# Reading an antibody interface on a DUF6894 family protein

The site poses a mixed chemical problem. Greasy side chains sit beside a loop that carries both acidic and basic groups, so a binder has to bury one kind of surface without stranding the other. The target is a DUF6894 family protein from Nitrobacteraceae, and the binder is an antibody Fv with a heavy chain (HC) and a light chain (LC). Everything below, structures and outcomes alike, was computed; nothing was measured in an assay.

Target sequence: MTRYFFPLLGGIRLSDDSGIDLPNRGAAIEHAARIARGVAKGTPNYAGPSRFVVVINESGEEVFRAPVQHRN

Starting design: VH: QVQLVESGPEMRKPGESLKISCKTSGYTNKYGFIAWVRQLPGKGLQWMGIIDLYFGETRYHPSVQGHVTMSTDSSLTTAYLQWSSLKASDTGIYYCARMSFSMKSLEVKASWGQGTLVTVSS VL: DIQLTQSPDSLAVSLGERATINCKSSQSLYNGYFKKNFLAWYQHKSGQPPKLLFFWASSRASGVSDRFSGSGSGTDFTLTIDNLQAEDVALYYCQHENGDSGNFGQGTKLEIK

The two are predicted to dock like this:
Amino acid sequence: MTRYFFPLLGGIRLSDDSGIDLPNRGAAIEHAARIARGVAKGTPNYAGPSRFVVVINESGEEVFRAPVQHRN
Amino acid sequence: QVQLVESGPEMRKPGESLKISCKTSGYTNKYGFIAWVRQLPGKGLQWMGIIDLYFGETRYHPSVQGHVTMSTDSSLTTAYLQWSSLKASDTGIYYCARMSFSMKSLEVKASWGQGTLVTVSS
Amino acid sequence: DIQLTQSPDSLAVSLGERATINCKSSQSLYNGYFKKNFLAWYQHKSGQPPKLLFFWASSRASGVSDRFSGSGSGTDFTLTIDNLQAEDVALYYCQHENGDSGNFGQGTKLEIK
């Protein structure tokens, strides 16, 4: 289990100062994708090219960005 | 706890430059956002923009786009707001703020600097 | 952009009475993933930074008196202050951020009648 952080870009810009423990990087990436899809569905006007769920590791490095996008 | 400490009050003349700072502490990762919010005399609070401390990405309110620049230091703990050429209409109080979120509790916390008074007059 | 309109612009209320401040957004603030409305309320007193009162429209921030309550959903939101005290004299703002820009309502000045 490793701590990952999931700050949200856009809507309300939220720093994730607590994080959540997940088994590995792949689990963190999948978690970010689920958040991004949920945000896009729940706030249709939020999606856009500059909206992301960001995955930050314990070292403070960005390891992934999940885009918040509408389906066509 | 998350703390934001701003630089002290400033007095300037129109046309002069200025850089004010917001020192952050109390969190463990290098990522996050700092928003700048001002209050001009006789006006309400105005959101000016936001900076991603880690990547330096910025978003400006249209009313200040091109007039101010937001930046961060190499340690990623200080956010800056700067003007290359101040106007008398820039007189006001400037706050920095950080919104944080817990995925566990869904709690949102707001941390604010104490405000920097900027006075621009002839 | 999401615009926030507060009403009234100013309000005078007697000590011990109820103050009611409304905020209307130009678009729904409801988020289906979080199942919450992205609206905050702030109190701002001269000489102090803004103080968060509520987030998610109705979730009380730490250290905020239970005389304050936040309610509403979608586009219509309300801040209520019961048993008004002299210390409640302040400017009050609703606030939302839409990713490209943030917005405060224009503010409501609360005074003792």

Numbering runs sequentially along each chain, not by an antibody scheme. "The parent" means the best design so far, and each variant was compared with it.

## The HC loops over the target's central loop

One variant carried HC isoleucine 50 to valine, HC serine 100 to tyrosine, HC phenylalanine 101 to tyrosine and LC glycine 32 to asparagine. Together they were predicted to be damaging, so the parent stayed. In the parent, HC Ser100 sat against target Ser15 and Asp17, HC Phe101 covered target Leu14, HC Ile50 touched target Arg13, and LC Gly32 paired backbone to backbone with target Gly42. The variant's pose was too uncertain to read new contacts. Tyrosine's bulk at HC 100 may have been hard to fit in so close a spot.

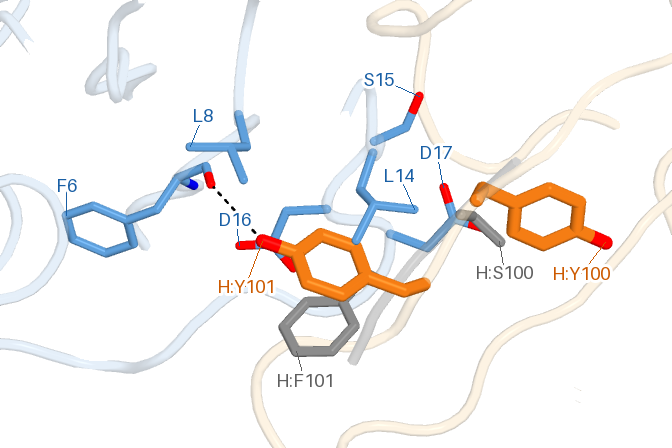
HC serine 100 to tyrosine and phenylalanine 101 to tyrosine near target Leu14, Ser15 and Asp17, with the old side chains in gray, the new ones in orange and the target's residues in blue. Throughout, dashed lines are the polar contacts of just the one model drawn; some don't hold up in repeat predictions, and the text doesn't count them.

The next variant combined HC tyrosine 31 to phenylalanine, HC lysine 104 to serine and LC asparagine 31 to aspartate. It was predicted to be advantageous and became the parent. HC Tyr31 had lain on target Pro7 and Ile56; Phe31 kept only Ile56. HC Lys104 had made no lasting contact, and Ser104 grazed target Gly19. LC Asp31 still touched target Thr43 but lost asparagine's hydrogen bond. Losing a hydroxyl beside greasy Ile56 may have helped, though the three substitutions can't be separated.

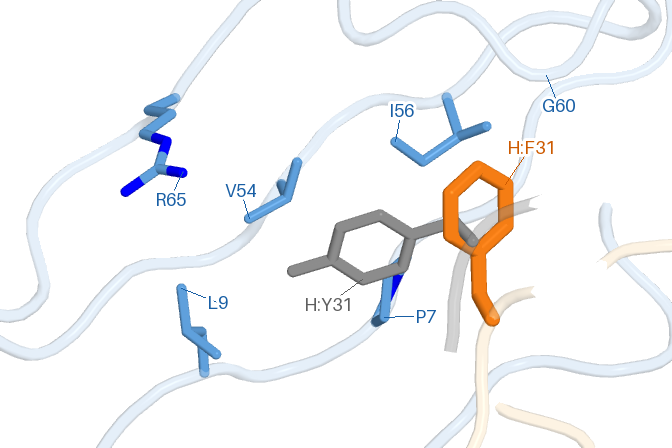
HC tyrosine 31 to phenylalanine beside target Pro7 and Ile56.

## The LC against the target's helix and Arg13

LC aspartate 31 to methionine, glycine 32 to asparagine, tyrosine 33 to valine and aspartate 100 to leucine were tried together, and the set was predicted to be severely damaging. The parent was kept. Its LC Tyr33 lay across target Ile35, Gly38 and Val39, Asp31 touched Thr43, Gly32 paired with the backbone of Gly42, and Asp100 rested on Gly11. The new contacts couldn't be modelled reliably. Valine probably covers the helix less well than an aromatic ring does.

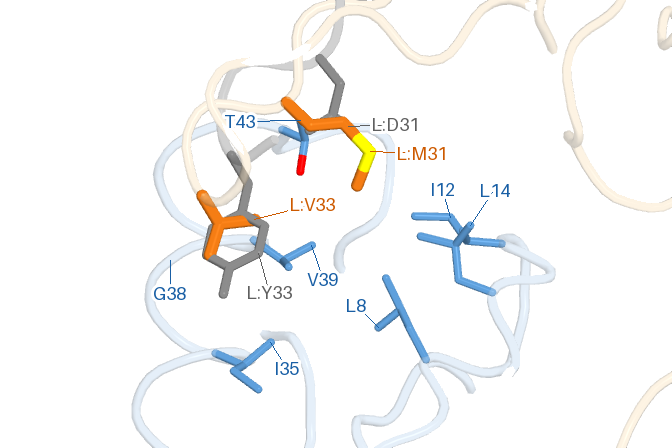
LC tyrosine 33 to valine and aspartate 31 to methionine near target Ile35, Gly38, Val39 and Thr43.

A smaller set, LC aspartate 31 to arginine with LC aspartate 100 to glutamate, was also predicted to be severely damaging, and the parent held. The old residues had touched target Thr43 and Gly11 respectively; where the new ones would settle was unclear. Glutamate keeps the negative charge but is longer, which may suit the space beside Gly11 poorly. The arginine could equally be to blame.

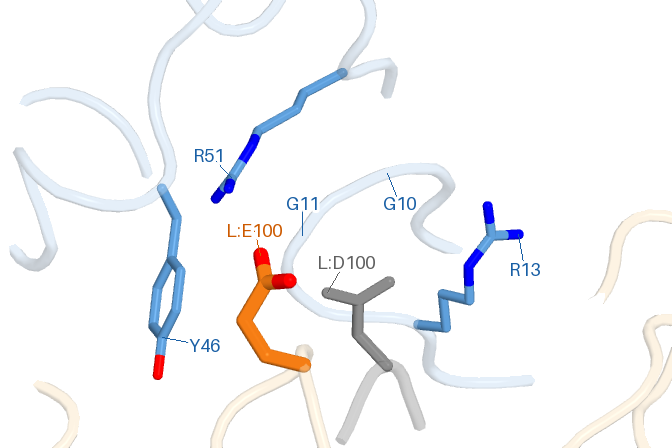
LC aspartate 100 to glutamate near target Gly11 and Arg13, with the variant laid onto the earlier design's pose.

## The greasy centre and the acidic loop

HC phenylalanine 101 to tryptophan, HC serine 104 to isoleucine and LC phenylalanine 38 to tyrosine came next. The combination was predicted to be severely damaging and was dropped. In the parent, HC Phe101 covered target Leu14 and Ser15 and its backbone bonded to Asp17, HC Ser104 skimmed Gly19, and LC Phe38 sat on Ile12 and Leu14. No dependable pose emerged for the variant. Tryptophan may simply be too large for the space phenylalanine filled.

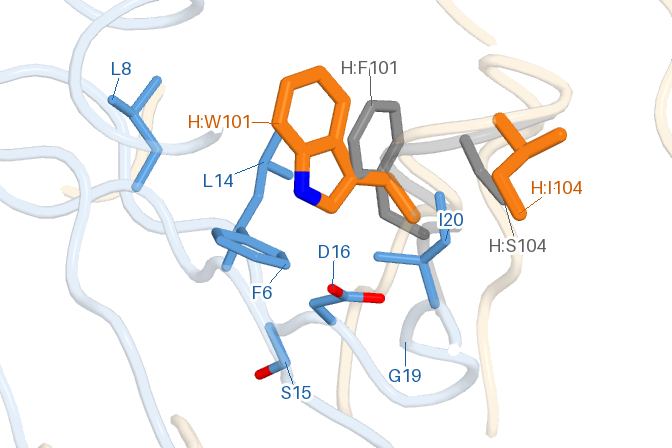
HC phenylalanine 101 to tryptophan and serine 104 to isoleucine near target Leu14, Ser15, Asp16 and Gly19.

Another variant joined HC asparagine 29 to aspartate, HC phenylalanine 31 to leucine, LC aspartate 31 to asparagine and LC asparagine 98 to aspartate. It was predicted to be severely damaging, leaving the parent unchanged. HC Asn29 had lightly touched target Phe5, Asp16 and Asp17, HC Phe31 had covered Ile56, LC Asp31 had met Thr43, and LC Asn98 had paired with the backbone of Arg13. The new pose was unsure, but an aspartate at HC 29 would probably be repelled by the two target aspartates.

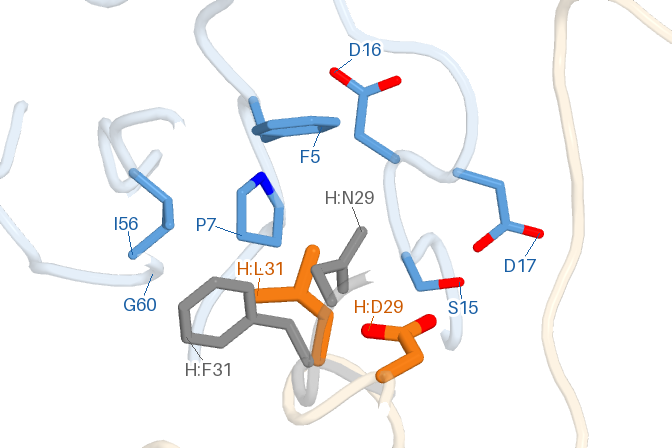
HC phenylalanine 31 to leucine and asparagine 29 to aspartate near target Phe5, Asp16, Asp17 and Ile56.

## HC position 103, between target Phe6 and Ile35

HC methionine 103 to arginine was paired with LC glutamate 97 to phenylalanine. The pair was predicted to be strongly advantageous and was carried forward. Met103 had touched target Leu8 and Asp16, with its backbone bonded to Asp16. Arg103 instead reached Ile35, and its side chain bonded to the backbone of Phe6. LC position 97 had no steady contact before or after. HC Asp52 also gained contact with Arg13, while LC Tyr33 lost Ile35. The contacts don't settle which change mattered.

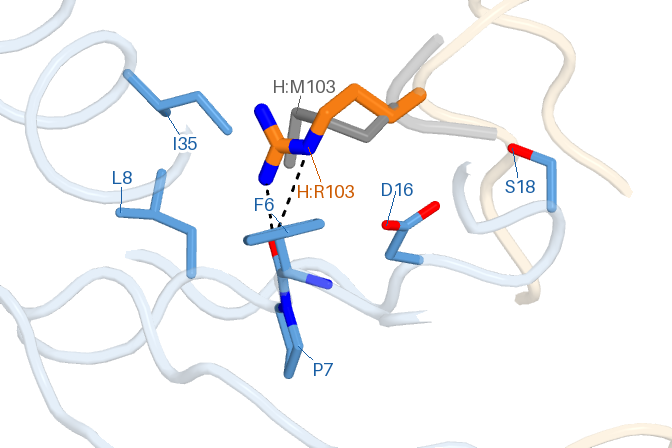
HC methionine 103 to arginine near target Phe6, Leu8, Asp16 and Ile35.

From this new parent, HC serine 102 to histidine, HC arginine 103 to valine, LC aspartate 31 to asparagine and LC tyrosine 33 to lysine were introduced together. They were predicted to be severely damaging, and the parent stood. HC Ser102 had hydrogen-bonded to target Ser18, Arg103 had held Phe6 and Ile35, LC Asp31 had grazed Thr43, and LC Tyr33 had covered Gly38 and Val39. The replacements had no trustworthy placement. A charged lysine is probably a poor substitute for an aromatic ring over Val39.

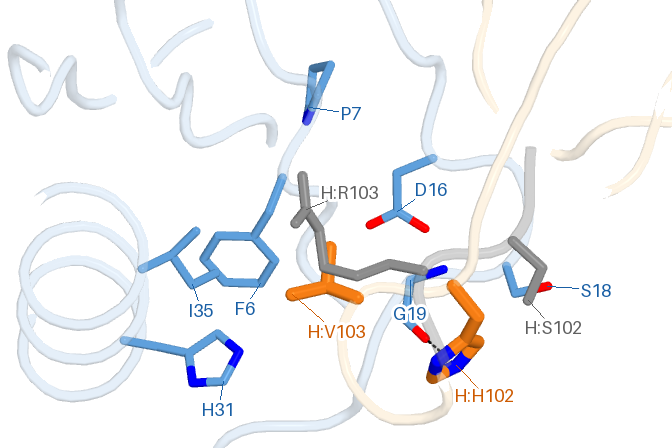
HC arginine 103 to valine and serine 102 to histidine near target Phe6, Ser18 and Ile35.

## CDR-H1 and CDR-H2 around target Ile56 and Arg13

HC threonine 28 to glutamate, phenylalanine 31 to tyrosine and serine 100 to glycine made up the next variant, predicted to be severely damaging and not kept. Tyr31 actually gained contacts: it held target Phe5, exchanged Ile56 for Pro7 and Asp16, and bonded to the backbone of Asp16. HC Thr28 lost its faint touch on Asp17, and position 100 changed little. Elsewhere, HC Asp52 lost its salt bridge with target Arg13, a missing charge pair that may outweigh the gains.

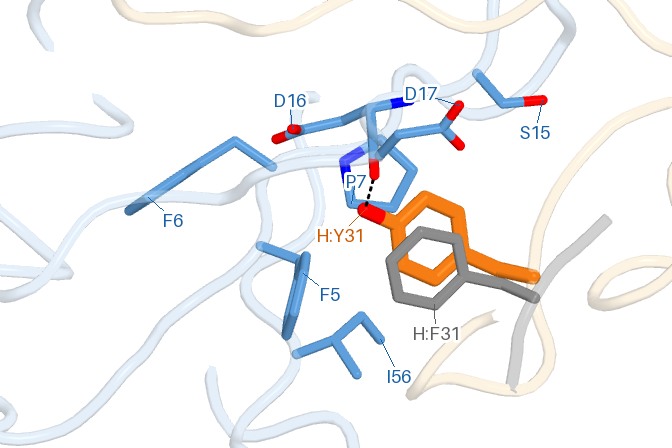
HC phenylalanine 31 to tyrosine near target Phe5, Pro7, Asp16 and Ile56.

HC phenylalanine 55 to tryptophan was combined with LC glycine 32 to glutamate, glycine 99 to serine and aspartate 100 to asparagine. The result was predicted to be severely damaging, so the parent remained. There, HC Phe55 filled the space by target Pro7, Leu9 and Val54, LC Gly32 and Gly99 made slight contacts with the target, and LC Asp100 formed a salt bridge with Arg13. The model gave no clear view of the replacements. Asparagine has no charge to offer Arg13, a likely part of the loss.

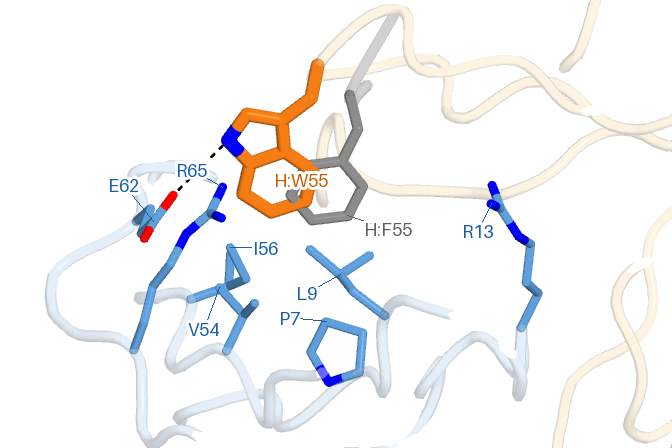
HC phenylalanine 55 to tryptophan near target Pro7, Leu9 and Val54.

HC phenylalanine 31 to leucine returned, now with HC serine 102 to valine and LC glycine 99 to tyrosine. This variant was predicted to be damaging, and the parent was retained. Leu31 kept target Phe5 and Ile56 and added Pro7, while LC Tyr99 gained contact with Gly11. But the pose shifted, HC Asp52 lost its salt bridge with Arg13, and Val102 could only brush Ser18. Valine's side chain cannot hydrogen-bond as serine's can, which may have contributed.

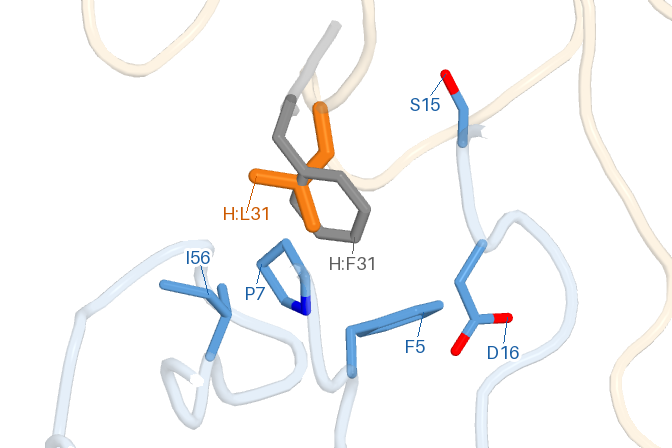
HC phenylalanine 31 to leucine near target Phe5, Pro7 and Ile56.

## Charge and grease on both chains

HC arginine 103 to phenylalanine, LC tyrosine 33 to isoleucine, LC lysine 35 to glycine and LC aspartate 100 to serine were predicted to be severely damaging as a set; the parent was kept. HC Phe103 covered target Leu8, Ile35 and Val39 but lost arginine's bond to Phe6. LC Ile33 left the helix for Tyr46 and Val68 in a shifted pose, and LC Gly35 only skirted Lys41. LC Ser100 had no charge with which to replace the salt bridge to Arg13, a plausible source of some of the loss.

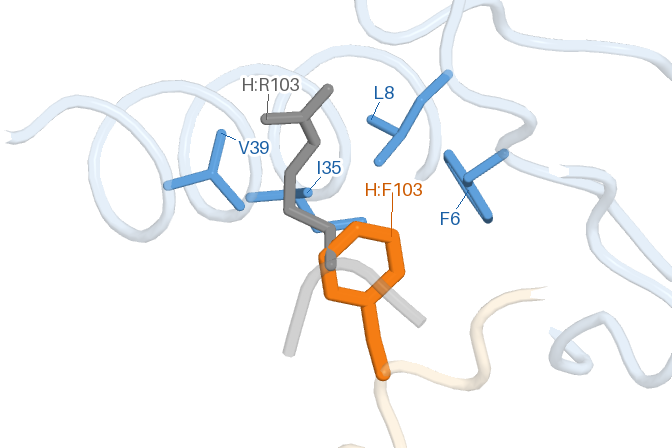
HC arginine 103 to phenylalanine near target Phe6, Leu8, Ile35 and Val39, with the old binder laid onto the new pose.

HC asparagine 29 to aspartate, lysine 30 to aspartate, arginine 98 to tyrosine and serine 104 to proline followed. They too were predicted to be severely damaging, and the parent did not change. Positions 29, 30 and 98 had no steady target contact afterwards, although Asn29 and Arg98 had earlier lain near target Asp17. Pro104 lost serine's hydrogen bond to Ser18, and the pose moved. Adding negative and removing positive charge opposite an acidic loop probably worked against binding.

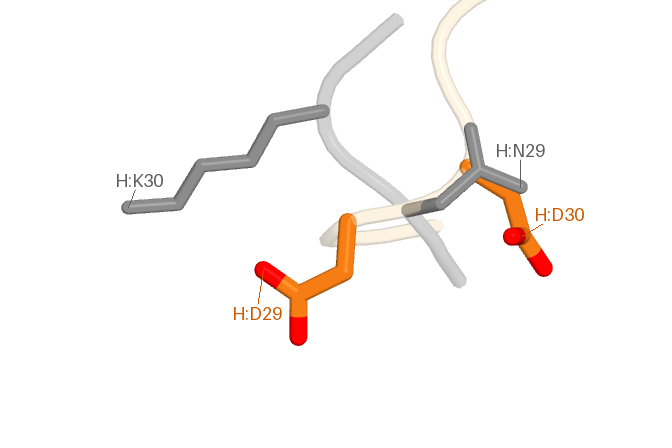
HC asparagine 29 to aspartate and lysine 30 to aspartate, with the old binder laid onto the new pose and no target residue close enough to be drawn.

The next set was HC serine 100 to glutamate, HC serine 104 to leucine, LC tyrosine 33 to arginine and LC glycine 99 to alanine. It was predicted to be severely damaging and went no further. HC Ser100 had lightly touched target Ser15 and Asp17, HC Ser104 had bonded to Ser18, LC Tyr33 had covered Gly38 and Val39, and LC Gly99 had skimmed Arg13. The new arrangement was unresolved, though glutamate near Asp17 would be expected to meet like charge.

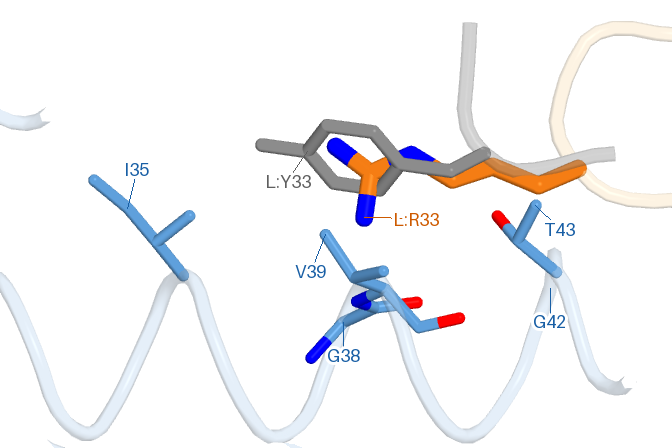
LC tyrosine 33 to arginine near target Ile35, Gly38 and Val39.

## The Arg13 contact and the edges of the interface

HC phenylalanine 33 to tyrosine and isoleucine 50 to leucine were joined by LC aspartate 31 to glutamate and glycine 32 to leucine. The variant was predicted to be severely damaging, and the parent survived. Its HC Phe33 lay on target Arg13, with Ile50 just reaching the same residue, while LC Asp31 and Gly32 were lightly placed by Thr43. The replacements could not be positioned with confidence. Leucine's added bulk at LC 32 may have disturbed that close approach.

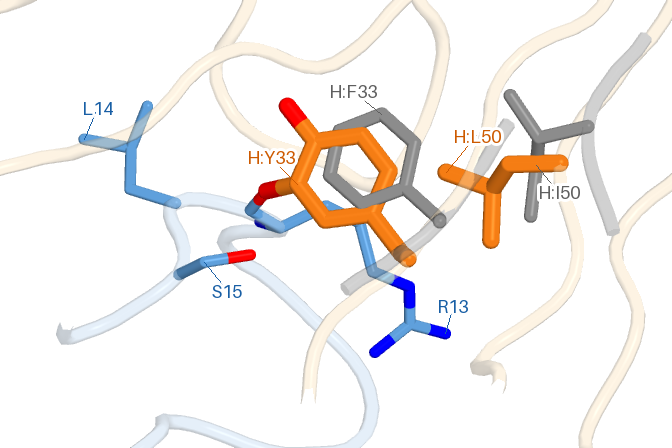
HC phenylalanine 33 to tyrosine and isoleucine 50 to leucine near target Arg13, Leu14 and Ser15.

HC lysine 30 to histidine, HC phenylalanine 31 to histidine, LC tyrosine 33 to isoleucine and LC phenylalanine 38 to leucine were then combined. The outcome was predicted to be severely damaging, with no change of parent. HC His31 kept target Phe5 and Ile56, and His30 made no steady contact. In a shifted pose, LC Ile33 again left the helix, this time for Tyr46, Arg51 and Val68. LC Leu38 lost Leu14 and only grazed Ile12, perhaps because it is smaller than phenylalanine.

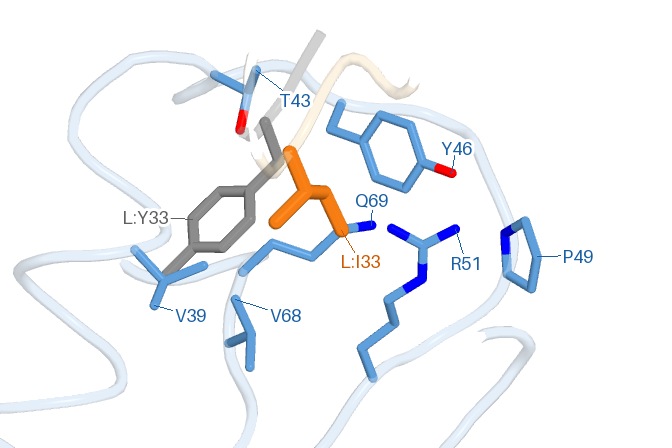
LC tyrosine 33 to isoleucine near target Tyr46, Arg51 and Val68, with the old binder laid onto the new pose.

HC methionine 99 to isoleucine, arginine 103 to methionine and valine 108 to isoleucine were tried with LC serine 59 to threonine. This variant was predicted to be advantageous and replaced the parent. Met103 gave up target Phe6 and Ile35 and returned to Asp16, touching it and bonding through its backbone. HC Ile99 lost a slight touch on Ser15, and the other two positions had no steady contact before or after. LC Tyr33 regained Ile35 and HC Tyr54 reached Gly60, but the contacts don't clearly explain the gain.

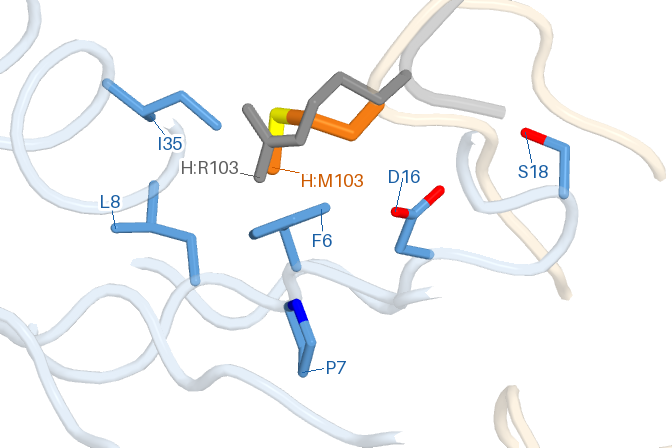
HC arginine 103 to methionine near target Phe6, Asp16 and Ile35.

That variant was the overall best, predicted to be strongly advantageous over the starting design.

Final design: VH: QVQLVESGPEMRKPGESLKISCKTSGYTNKFGFIAWVRQLPGKGLQWMGIIDLYFGETRYHPSVQGHVTMSTDSSLTTAYLQWSSLKASDTGIYYCARISFSMSSLEIKASWGQGTLVTVSS VL: DIQLTQSPDSLAVSLGERATINCKSSQSLYDGYFKKNFLAWYQHKSGQPPKLLFFWASTRASGVSDRFSGSGSGTDFTLTIDNLQAEDVALYYCQHFNGDSGNFGQGTKLEIK

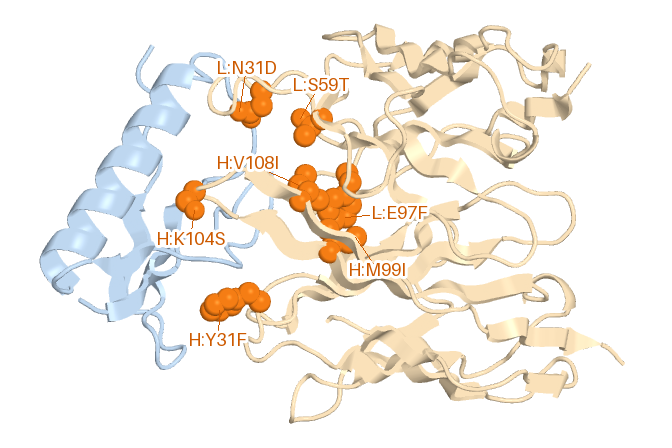
The whole final complex, with the target in pale blue, the binder in pale orange and the side chains that differ from the start as orange spheres.

## What this target wants from a binder

Every variant changed several residues at once, so these lessons are what the predictions favor, not proven single effects.

The predictions favor aromatic side chains over the greasy surface. LC Tyr33 belongs on target Ile35, Gly38 and Val39; valine, isoleucine, lysine and arginine all appeared there in losing sets. LC Phe38 and HC Phe101 cover target Leu14, HC Phe55 sits by Pro7, Leu9 and Val54, and HC Phe33 lies on Arg13 and Leu14. Larger, smaller or more polar replacements at these positions never accompanied a gain. HC Phe31 suits Phe5 and Ile56, while sets with tyrosine, leucine or histidine in its place lost.

Charge should be matched. Target Arg13 favors acidic partners: HC Asp52, HC Glu57 and LC Asp100. Glutamate at LC 100 also came in a losing pair, so length may matter as well as charge. Target Asp17 favors HC Arg98, and extra acid at HC 28, 29, 30 or 100 is best avoided.

Small residues seem to suit the tight places. HC Ser102 and Ser104 hydrogen-bond to target Ser18, HC Ser100 fits beside Asp17, and LC Gly32 and Gly99 never gained from a larger side chain. HC 103 remains open: arginine and methionine each arrived in an improving set, whereas valine and phenylalanine came only in losing ones.